# Shaping a nanobody against a DUF2141 domain

The target is a DUF2141 domain-containing protein, named for a domain of unknown function, and the sequence used here may be only one domain of it. The binder is a nanobody, a single antibody domain with three variable loops: CDR1, CDR2 and CDR3.

Target sequence: MADIVSVKKLSDSTREAVFAFQYQYVDTGDESAVLKIDVSTLAPNANGEACTAVRIIEGWWVIKSMTVRILADADVDIILMNIGDDDIGYHDFSKFGGLPSTKSYGTNPTGDVKFTTAGAGAVGDSYQLVLRVIKEY

Starting nanobody: QVQLVESGGGLVQAGGSLRLSCAASGSISRIDDYGWYRQAPGKERELVAAIFRIVGTGYYADSVKGRFTISRDNAKNTVYLQMNSLKPEDTAVYYCAAARNYDDELYWGQGTQVTVSS

Predicted starting complex, target first:
Amino acid sequence: MADIVSVKKLSDSTREAVFAFQYQYVDTGDESAVLKIDVSTLAPNANGEACTAVRIIEGWWVIKSMTVRILADADVDIILMNIGDDDIGYHDFSKFGGLPSTKSYGTNPTGDVKFTTAGAGAVGDSYQLVLRVIKEY
Amino acid sequence: QVQLVESGGGLVQAGGSLRLSCAASGSISRIDDYGWYRQAPGKERELVAAIFRIVGTGYYADSVKGRFTISRDNAKNTVYLQMNSLKPEDTAVYYCAAARNYDDELYWGQGTQVTVSS
Repeated sequence: MADIVSVKKLSDSTREAVFAFQYQYVDTGDESAVLKIDVSTLAPNANGEACTAVRIIEGWWVIKSMTVRILADADVDIILMNIGDDDIGYHDFSKFGGLPSTKSYGTNPTGDVKFTTAGAGAVGDSYQLVLRVIKEY
Repeated sequence: QVQLVESGGGLVQAGGSLRLSCAASGSISRIDDYGWYRQAPGKERELVAAIFRIVGTGYYADSVKGRFTISRDNAKNTVYLQMNSLKPEDTAVYYCAAARNYDDELYWGQGTQVTVSS
């Protein structure tokens, strides 16, 4: 038995990627620093250089009876976003260039994105997120 | 319609500090994000710092990390830029900008001059 979890890469161009994330509580509960975007899996640029980090530039979400914290992975994780429970939302960060790069802060940043949640414990607790990110090389 | 008014600019010696303020008025209930830009003579306007409605680490240009701090007071509809350890290279006109989440518009202030003397 396990919670229902999905991470799907909807697109992956040289400049941008779009990811869809889903969680539904079944019997396990909250995520703790769970890897969601592994930048090493993203396509390289035209010069063959690997993606090393991302900046979140746009997000859509529906969250029910739990909270979601989006983290940049480092020795001590860096909080990029806090999204409260029972939230249906949208945010365009691109007018100011996006949220900080996943390599901008922290010690030994990997460029990866992780989620931590709170409050998942009953049937119906769920999140759905779509994030559009700018790739850095 | 959003109006932005900057204040706090002026002349300061290198190593000194200034605090810029930007007061927002008008249709302010939907402002999500603020930014500070600067433009030195003969150079392109550059983003210095940004602060987003969704709580997290704000953005800073590499040239100001550790010296400048952006903050906001939502009760006063005001954004601040605390500038410490100022250098002559920080001399520029500083502009406040605001974004509304569902609009394409970026709203601008008139700018305030900051001059850092050596």

The site combines β-strand residues, including the target's Trp61, Ile79, Met81, Tyr90 and His91, with loop residues such as Phe93, Lys95, Phe96, Leu99 and Tyr105. Both chains are numbered sequentially, without an antibody numbering scheme. All structures and binding outcomes here come from computation, and none is measured.

Each design makes one mutation in the running best, which at first is the starting nanobody, and is compared with it.

## CDR3 beside the target's Phe96 loop

The first design changes the binder's leucine 106 to tyrosine, and computed binding stays about level. Leucine rests against the target's Phe96. Tyrosine keeps that contact, reaches Lys95 and forms a hydrogen bond to its backbone. Elsewhere, the binder's Phe52 and Arg100 gain contacts while its Arg53 loses a hydrogen bond to the target's His91. These exchanges bring no clear benefit, and leucine stays.

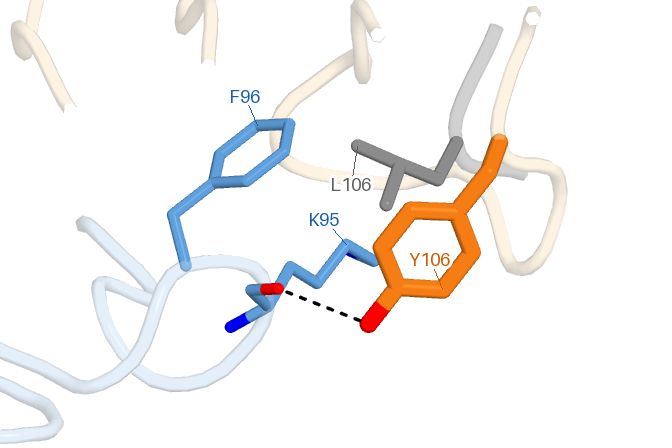
Leucine 106 to tyrosine is shown beside the target's Lys95 and Phe96, with the old side chain in gray, the new one in orange and target residues in blue. Dashes in these pictures mark polar contacts in a single prediction; the description keeps to bonds found in a majority of the models.

## CDR2 across the strands and loops

With the binder's phenylalanine 52 changed to leucine, predicted affinity falls. The phenyl ring lies against a nonpolar patch made of the target's Phe93, Phe96 and Leu99, whereas leucine reaches only Phe93. The binder's Arg53 also parts from the target's His91, and its Thr57 from Tyr105. Leucine is hydrophobic too, so the likely shortcoming is its smaller size and different shape. Phenylalanine is kept.

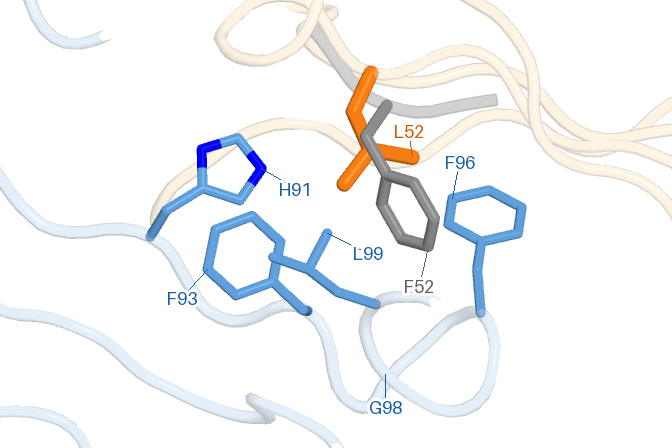
Phenylalanine 52 to leucine is shown with the target's His91, Phe93, Phe96, Gly98 and Leu99.

Changing the binder's isoleucine 54 to tryptophan gives a design that comes out ahead in the prediction. Isoleucine touches the target's Trp61, Met81, His91 and Phe93, and tryptophan retains all but Phe93. The binder's Phe52 gains the target's Gly98, while its Arg53 loses His91. The gain therefore does not come from having more partners. A broad indole ring may simply cover these aromatic and sulfur-containing side chains better than a short, branched group does. This design becomes the running best.

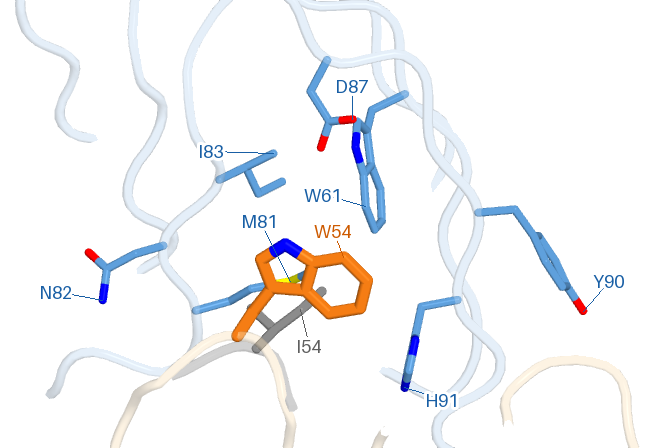
Isoleucine 54 to tryptophan is shown among target residues including Trp61, Met81, Ile83 and His91.

Next, the binder's glycine 58 becomes tyrosine, and computed binding goes down. Both residues make a hydrogen bond to the target's Tyr105 through their own backbone, so the added ring brings no new partner. Meanwhile, the binder's Tyr59 loses the target's Arg55, and its Asn101 no longer rests against His91. Accommodating the bulky ring may shift the binder slightly. Glycine remains.

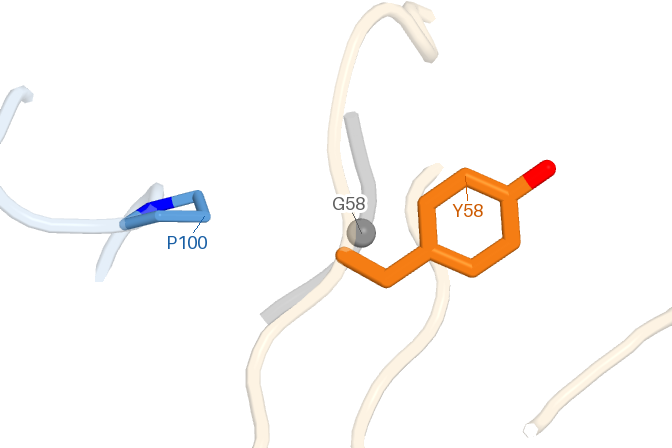
Glycine 58 to tyrosine is shown near the target's Pro100.

## CDR1 between His91 and Phe96

The mutation of the binder's aspartate 33 to tryptophan is predicted to be severely damaging. Aspartate forms a hydrogen bond to the target's His91 and lies against Phe96. With tryptophan, the model cannot place the nanobody reliably, so there are no new contacts to interpret. The indole lacks the hydrogen-bond-accepting oxygens of a carboxylate and probably needs more room than this spot offers. The mutation is dropped.

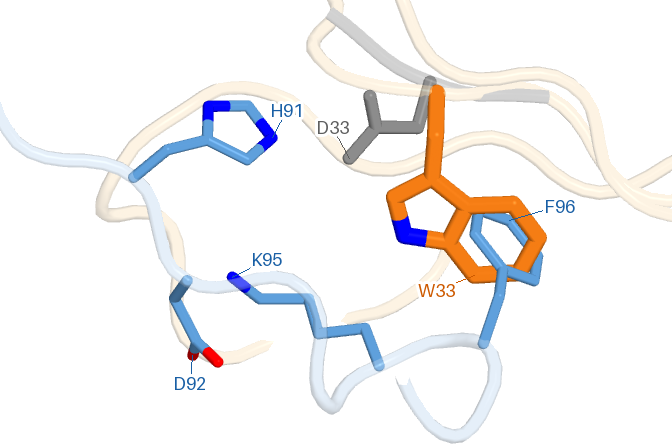
Aspartate 33 to tryptophan is shown with the variant laid onto the earlier design's pose, beside the target's His91, Asp92, Lys95 and Phe96.

## CDR2 at the Phe93 patch

When the binder's phenylalanine 52 becomes valine, predicted affinity falls sharply. In the running best, the ring spans the target's Phe93, Phe96, Gly98 and Leu99, but valine touches only Phe93. A new backbone hydrogen bond joins the binder's Gly56 to the target's Leu80, while the binder's Tyr59, Ala99 and Asn101 each give up an interaction. As with leucine, a smaller side chain seems to leave the patch uncovered, and the design is set aside.

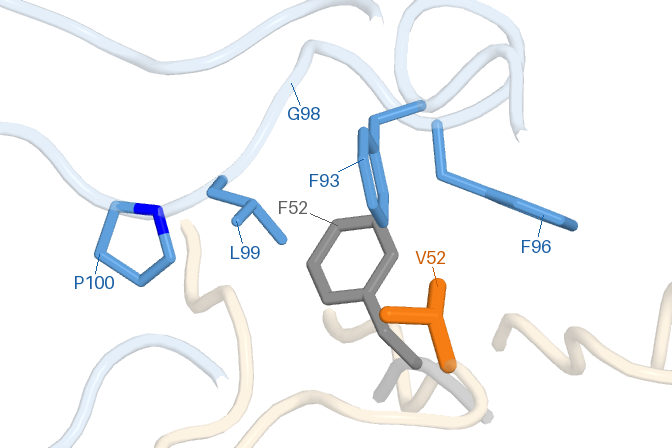
Phenylalanine 52 to valine is shown with the target's Phe93, Phe96, Gly98, Leu99 and Pro100.

Changing the same phenylalanine 52 to tryptophan makes the nanobody more likely to bind, by the model. Tryptophan keeps all of phenylalanine's partners, extends to the target's Pro100 and forms a hydrogen bond to the backbone of Phe93. Taken with leucine and valine, this suggests that the patch rewards a large, flat surface. The running best now carries both Trp52 and Trp54.

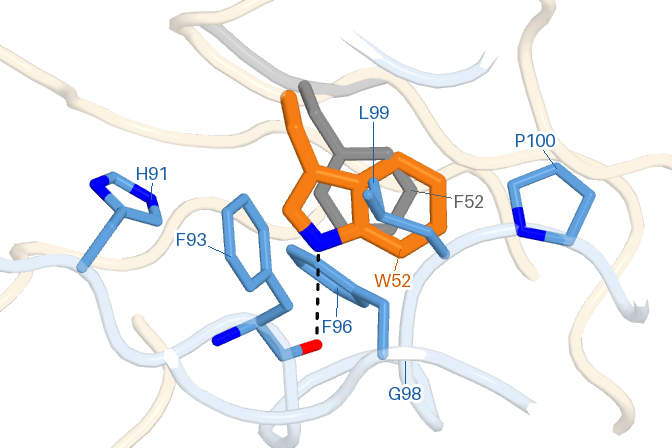
Phenylalanine 52 to tryptophan is shown with the target's His91, Phe93, Phe96, Gly98, Leu99 and Pro100.

## Around His91 and Phe96

Replacing the binder's aspartate 32 with asparagine sends computed binding far down. The two side chains are nearly the same size, and both touch the target's His91. The contact changes appear in CDR3, where the binder's Asn101 pulls away from the target's Tyr90 and His91 and loses its hydrogen bond to the backbone of Asp92. The negative charge may help hold the neighboring loop in position, although the contacts do not show how. Aspartate stays.

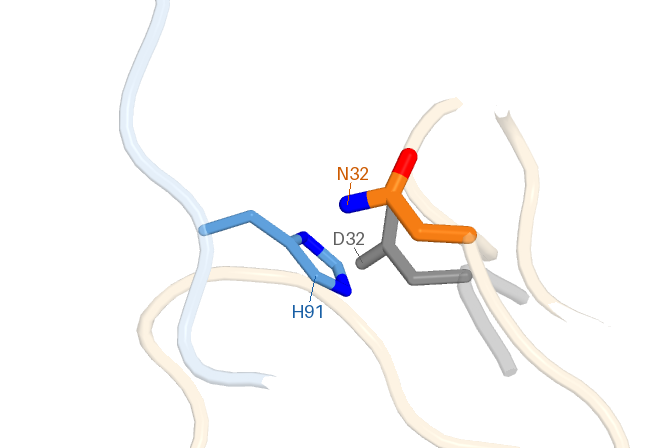
Aspartate 32 to asparagine is shown beside the target's His91.

Changing the binder's alanine 97, at the base of CDR3, to phenylalanine leaves the design far behind in the prediction. Alanine is part of a cradle for the target's Phe96, together with the binder's Tyr37, Leu47, Ala50, Ala99 and Leu106. The variant yields no trustworthy model of the complex. A plausible reading is that the new ring takes up space that the target's own ring needs. Alanine is retained.

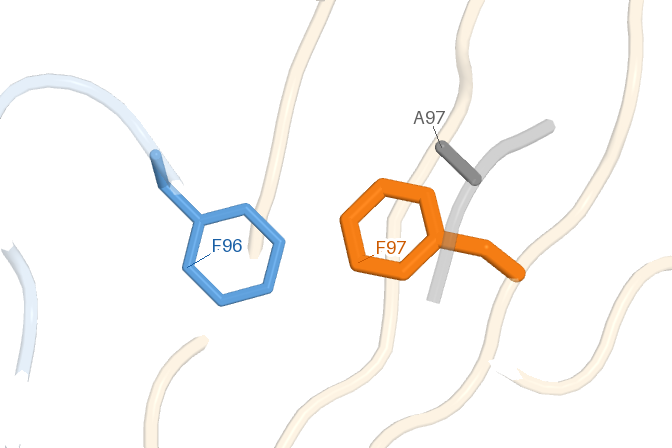
Alanine 97 to phenylalanine is shown beside the target's Phe96.

The binder's aspartate 32 to phenylalanine is predicted to be damaging. The ring preserves the contact with the target's His91 and adds Ile88. The binder's Trp54 gains the target's Ile83 and Ile88 but leaves Met81, and hydrogen bonds from the binder's Val55 to Asn82 and from its Asn101 to Tyr90 disappear. Both replacements at position 32 remove the charge and disturb Asn101. The added nonpolar contact may explain why this one costs less than asparagine, but it is not carried forward.

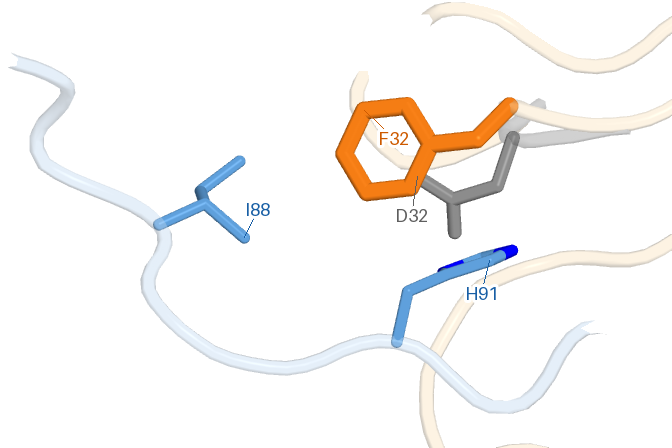
Aspartate 32 to phenylalanine is shown with the target's Ile88 and His91.

When the binder's glycine 35 becomes tyrosine, the nanobody is much less likely to bind, by the model. Glycine only grazes the target's Phe96. Tyrosine meets it directly, but the binder's Asp33 and Tyr37 lose their hold on that ring, and its Asp32 loses His91. New contacts from the binder's Val55 and Tyr102 do not compensate. Glycine's value is probably the room it leaves for Phe96, and it stays.

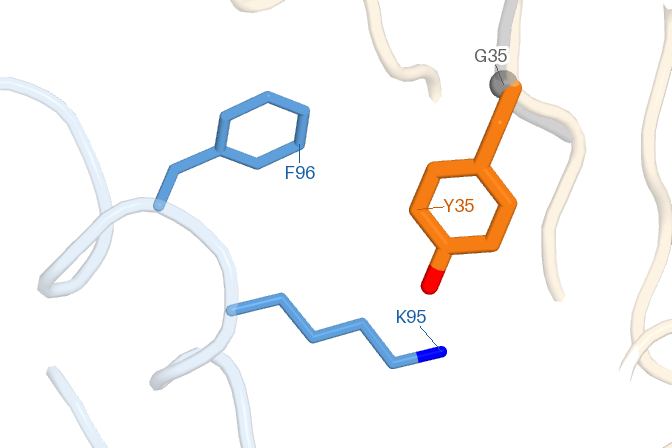
Glycine 35 to tyrosine is shown with the old binder laid onto the new pose, beside the target's Lys95 and Phe96.

Lengthening the binder's aspartate 33 to glutamate makes predicted affinity fall steeply. Aspartate fits against the target's His91 and Phe96 and keeps its hydrogen bond to the histidine, whereas the glutamate variant has no dependable binding geometry. Glutamate has the same charge and just one more methylene group, so the exact reach of the side chain appears to matter. The running best is unchanged.

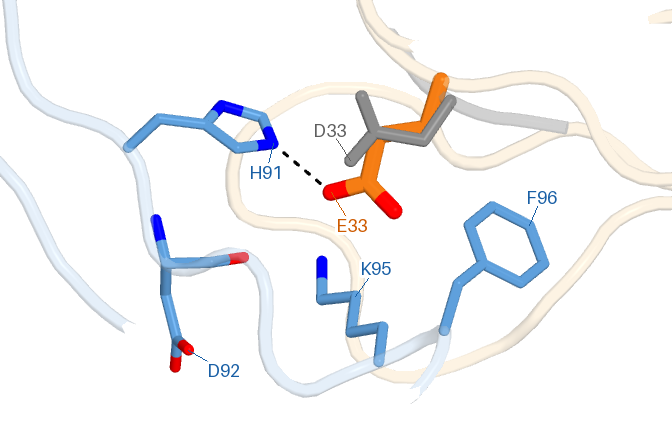
Aspartate 33 to glutamate is shown with the target's His91, Asp92, Lys95 and Phe96.

The binder's tyrosine 34 to phenylalanine is predicted to be tolerated, with little change either way. Both rings are only marginally in contact with the target's Phe96. The hydroxyl group seems to contribute little, and with no clear gain from removing it, tyrosine remains.

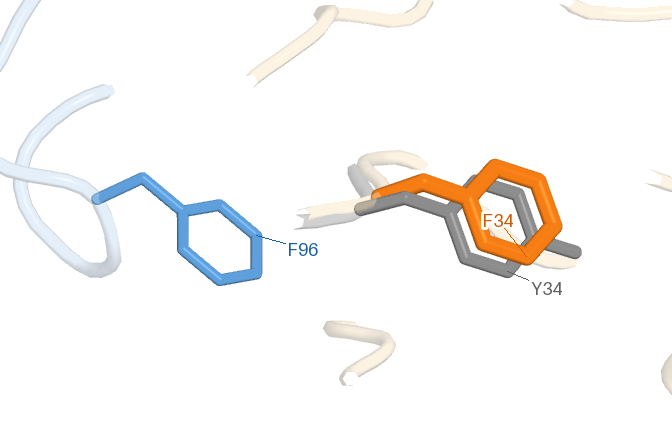
Tyrosine 34 to phenylalanine is shown near the target's Phe96.

For tyrosine 34 to isoleucine, computed binding goes down. The slight brush with the target's Phe96 is the same as before, so the contacts do not explain the result. Since phenylalanine is tolerated, an aromatic ring here may support the nanobody's own structure beneath CDR1. Isoleucine is not adopted.

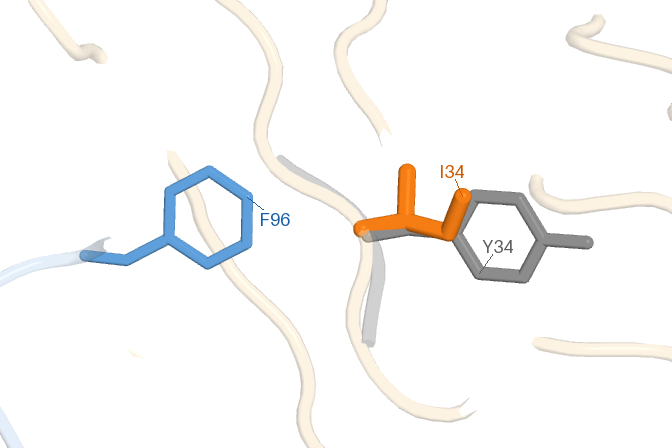
Tyrosine 34 to isoleucine is shown near the target's Phe96.

Changing the binder's aspartate 33 to glutamine is predicted to be highly damaging. Glutamine still touches the target's Phe96, but it abandons His91, instead reaching Phe93 and forming a hydrogen bond to the backbone of Asp92. The binder's Trp52 and Ala99 lose the target's Phe96, and its Asp32 loses His91. Tryptophan, glutamate and glutamine are all larger than aspartate, which suggests that this position needs a short side chain able to meet His91 without displacing its neighbors. Aspartate is kept.

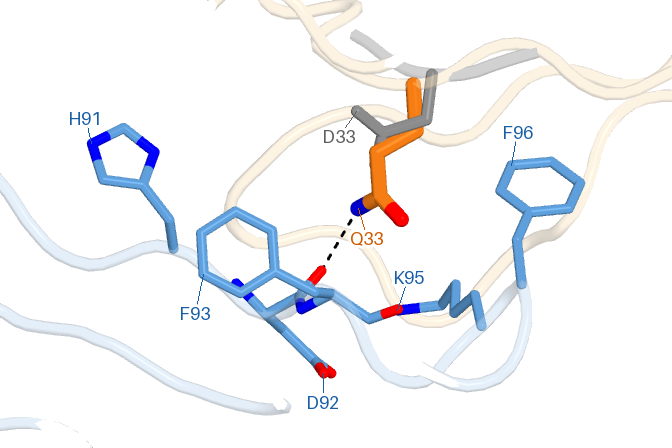
Aspartate 33 to glutamine is shown with the target's His91, Asp92, Phe93, Lys95 and Phe96.

## Backbone contacts and loop packing in CDR2 and CDR3

With the binder's glycine 58 changed to proline, predicted affinity rises. The backbone hydrogen bond to the target's Tyr105 persists, and the binder's Asn101 gains a hydrogen bond to His91. Others are lost, from the binder's Trp52 to the target's Phe93 and from its Val55 to Asn82, so the contacts alone do not account for the improvement. Proline restricts the backbone and may hold CDR2 in a suitable shape without the bulk of tyrosine. This design, with Trp52, Trp54 and Pro58, becomes the running best.

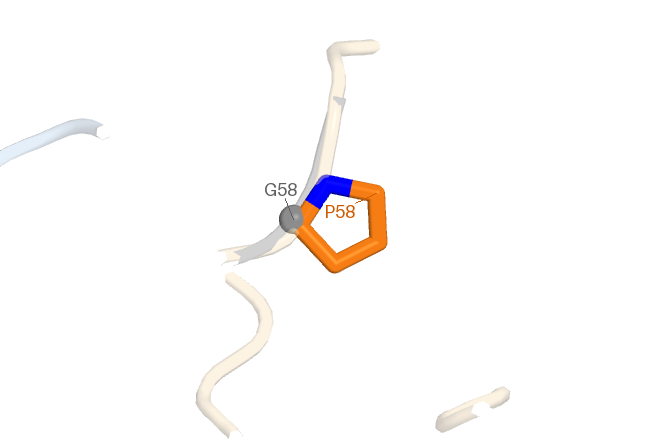
Glycine 58 to proline is shown with no target residue close enough to be drawn.

The design that changes the binder's aspartate 103 to asparagine comes out far behind in the prediction. Both residues form a hydrogen bond to the target's Lys95 through their backbone, and the contacts offer no explanation. The carboxylate might attract the positively charged lysine from a distance or help organize CDR3. Aspartate stays.

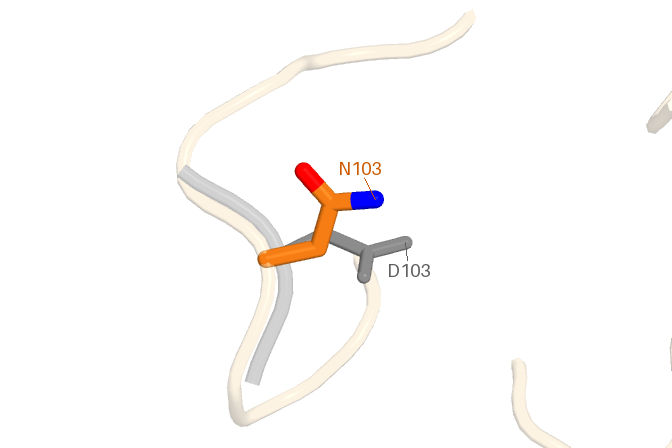
Aspartate 103 to asparagine is shown with no target residue near enough to appear.

When the binder's tryptophan 52 becomes glutamine, computed binding goes down by a wide margin. Glutamine touches the target's Phe93 and forms a hydrogen bond to its backbone, but it gives up Phe96, Gly98, Leu99 and Pro100. The rest of CDR2 rearranges, with the binder's Trp54 trading the target's Met81 and Phe93 for hydrogen bonds to Asn82 and Asp87. Glutamine makes the bond to Phe93 that the running best does without, so tryptophan's advantage probably lies in covering the patch. Tryptophan remains.

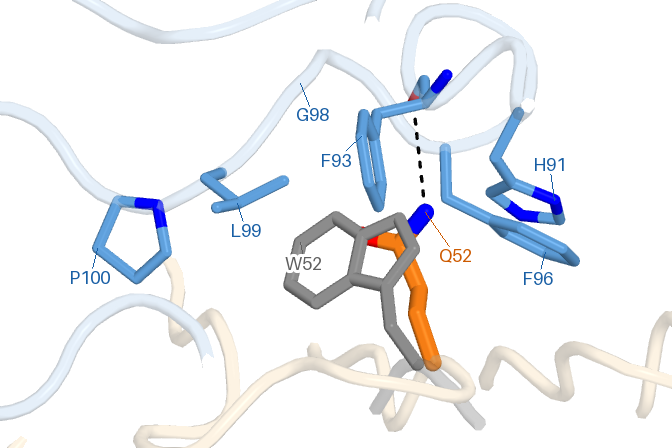
Tryptophan 52 to glutamine is shown with the target's His91, Phe93, Phe96, Gly98, Leu99 and Pro100.

## The complete interface

The best design overall carries three mutations, all in CDR2: phenylalanine 52 to tryptophan, isoleucine 54 to tryptophan and glycine 58 to proline. It comes out far ahead of the starting nanobody in the prediction, and its interface is modelled with confidence.

Final nanobody: QVQLVESGGGLVQAGGSLRLSCAASGSISRIDDYGWYRQAPGKERELVAAIWRWVGTPYYADSVKGRFTISRDNAKNTVYLQMNSLKPEDTAVYYCAAARNYDDELYWGQGTQVTVSS

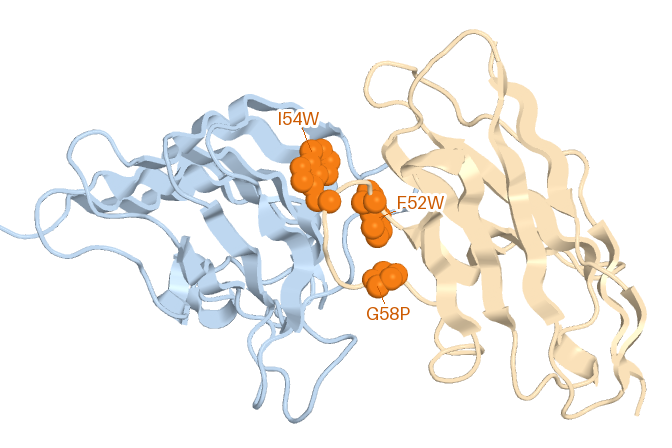
The whole final complex is shown with the target in pale blue, the binder in pale orange and the side chains that differ from the start as orange spheres.

## What this target wants from a binder

The predictions favor broad aromatic side chains in CDR2. The binder's Trp52 covers the target's Phe93, Phe96, Gly98, Leu99 and Pro100, while its Trp54 lies against Trp61, Met81, His91 and Phe93. Compact, rigid proline suits position 58. It sits in a stretch where the binder's Val55, Thr57 and Pro58 make backbone hydrogen bonds to the target's Asn82, Ile79 and Tyr105, respectively.

Around the target's Phe96, the predictions favor leaving room. The binder's Gly35 and Ala97 are best kept small, within a cradle that includes Tyr37, Leu47 and Leu106. Aspartate is preferred at binder positions 32 and 33, beside the target's His91, and at 103, near Lys95. Position 34 accepts either tyrosine or phenylalanine.

The changes to avoid, by the model, are smaller aliphatic or polar side chains at binder position 52, bulky rings at 35, 58 or 97, longer side chains at 33, isoleucine at 34, and loss of the negative charge at 32 or 103.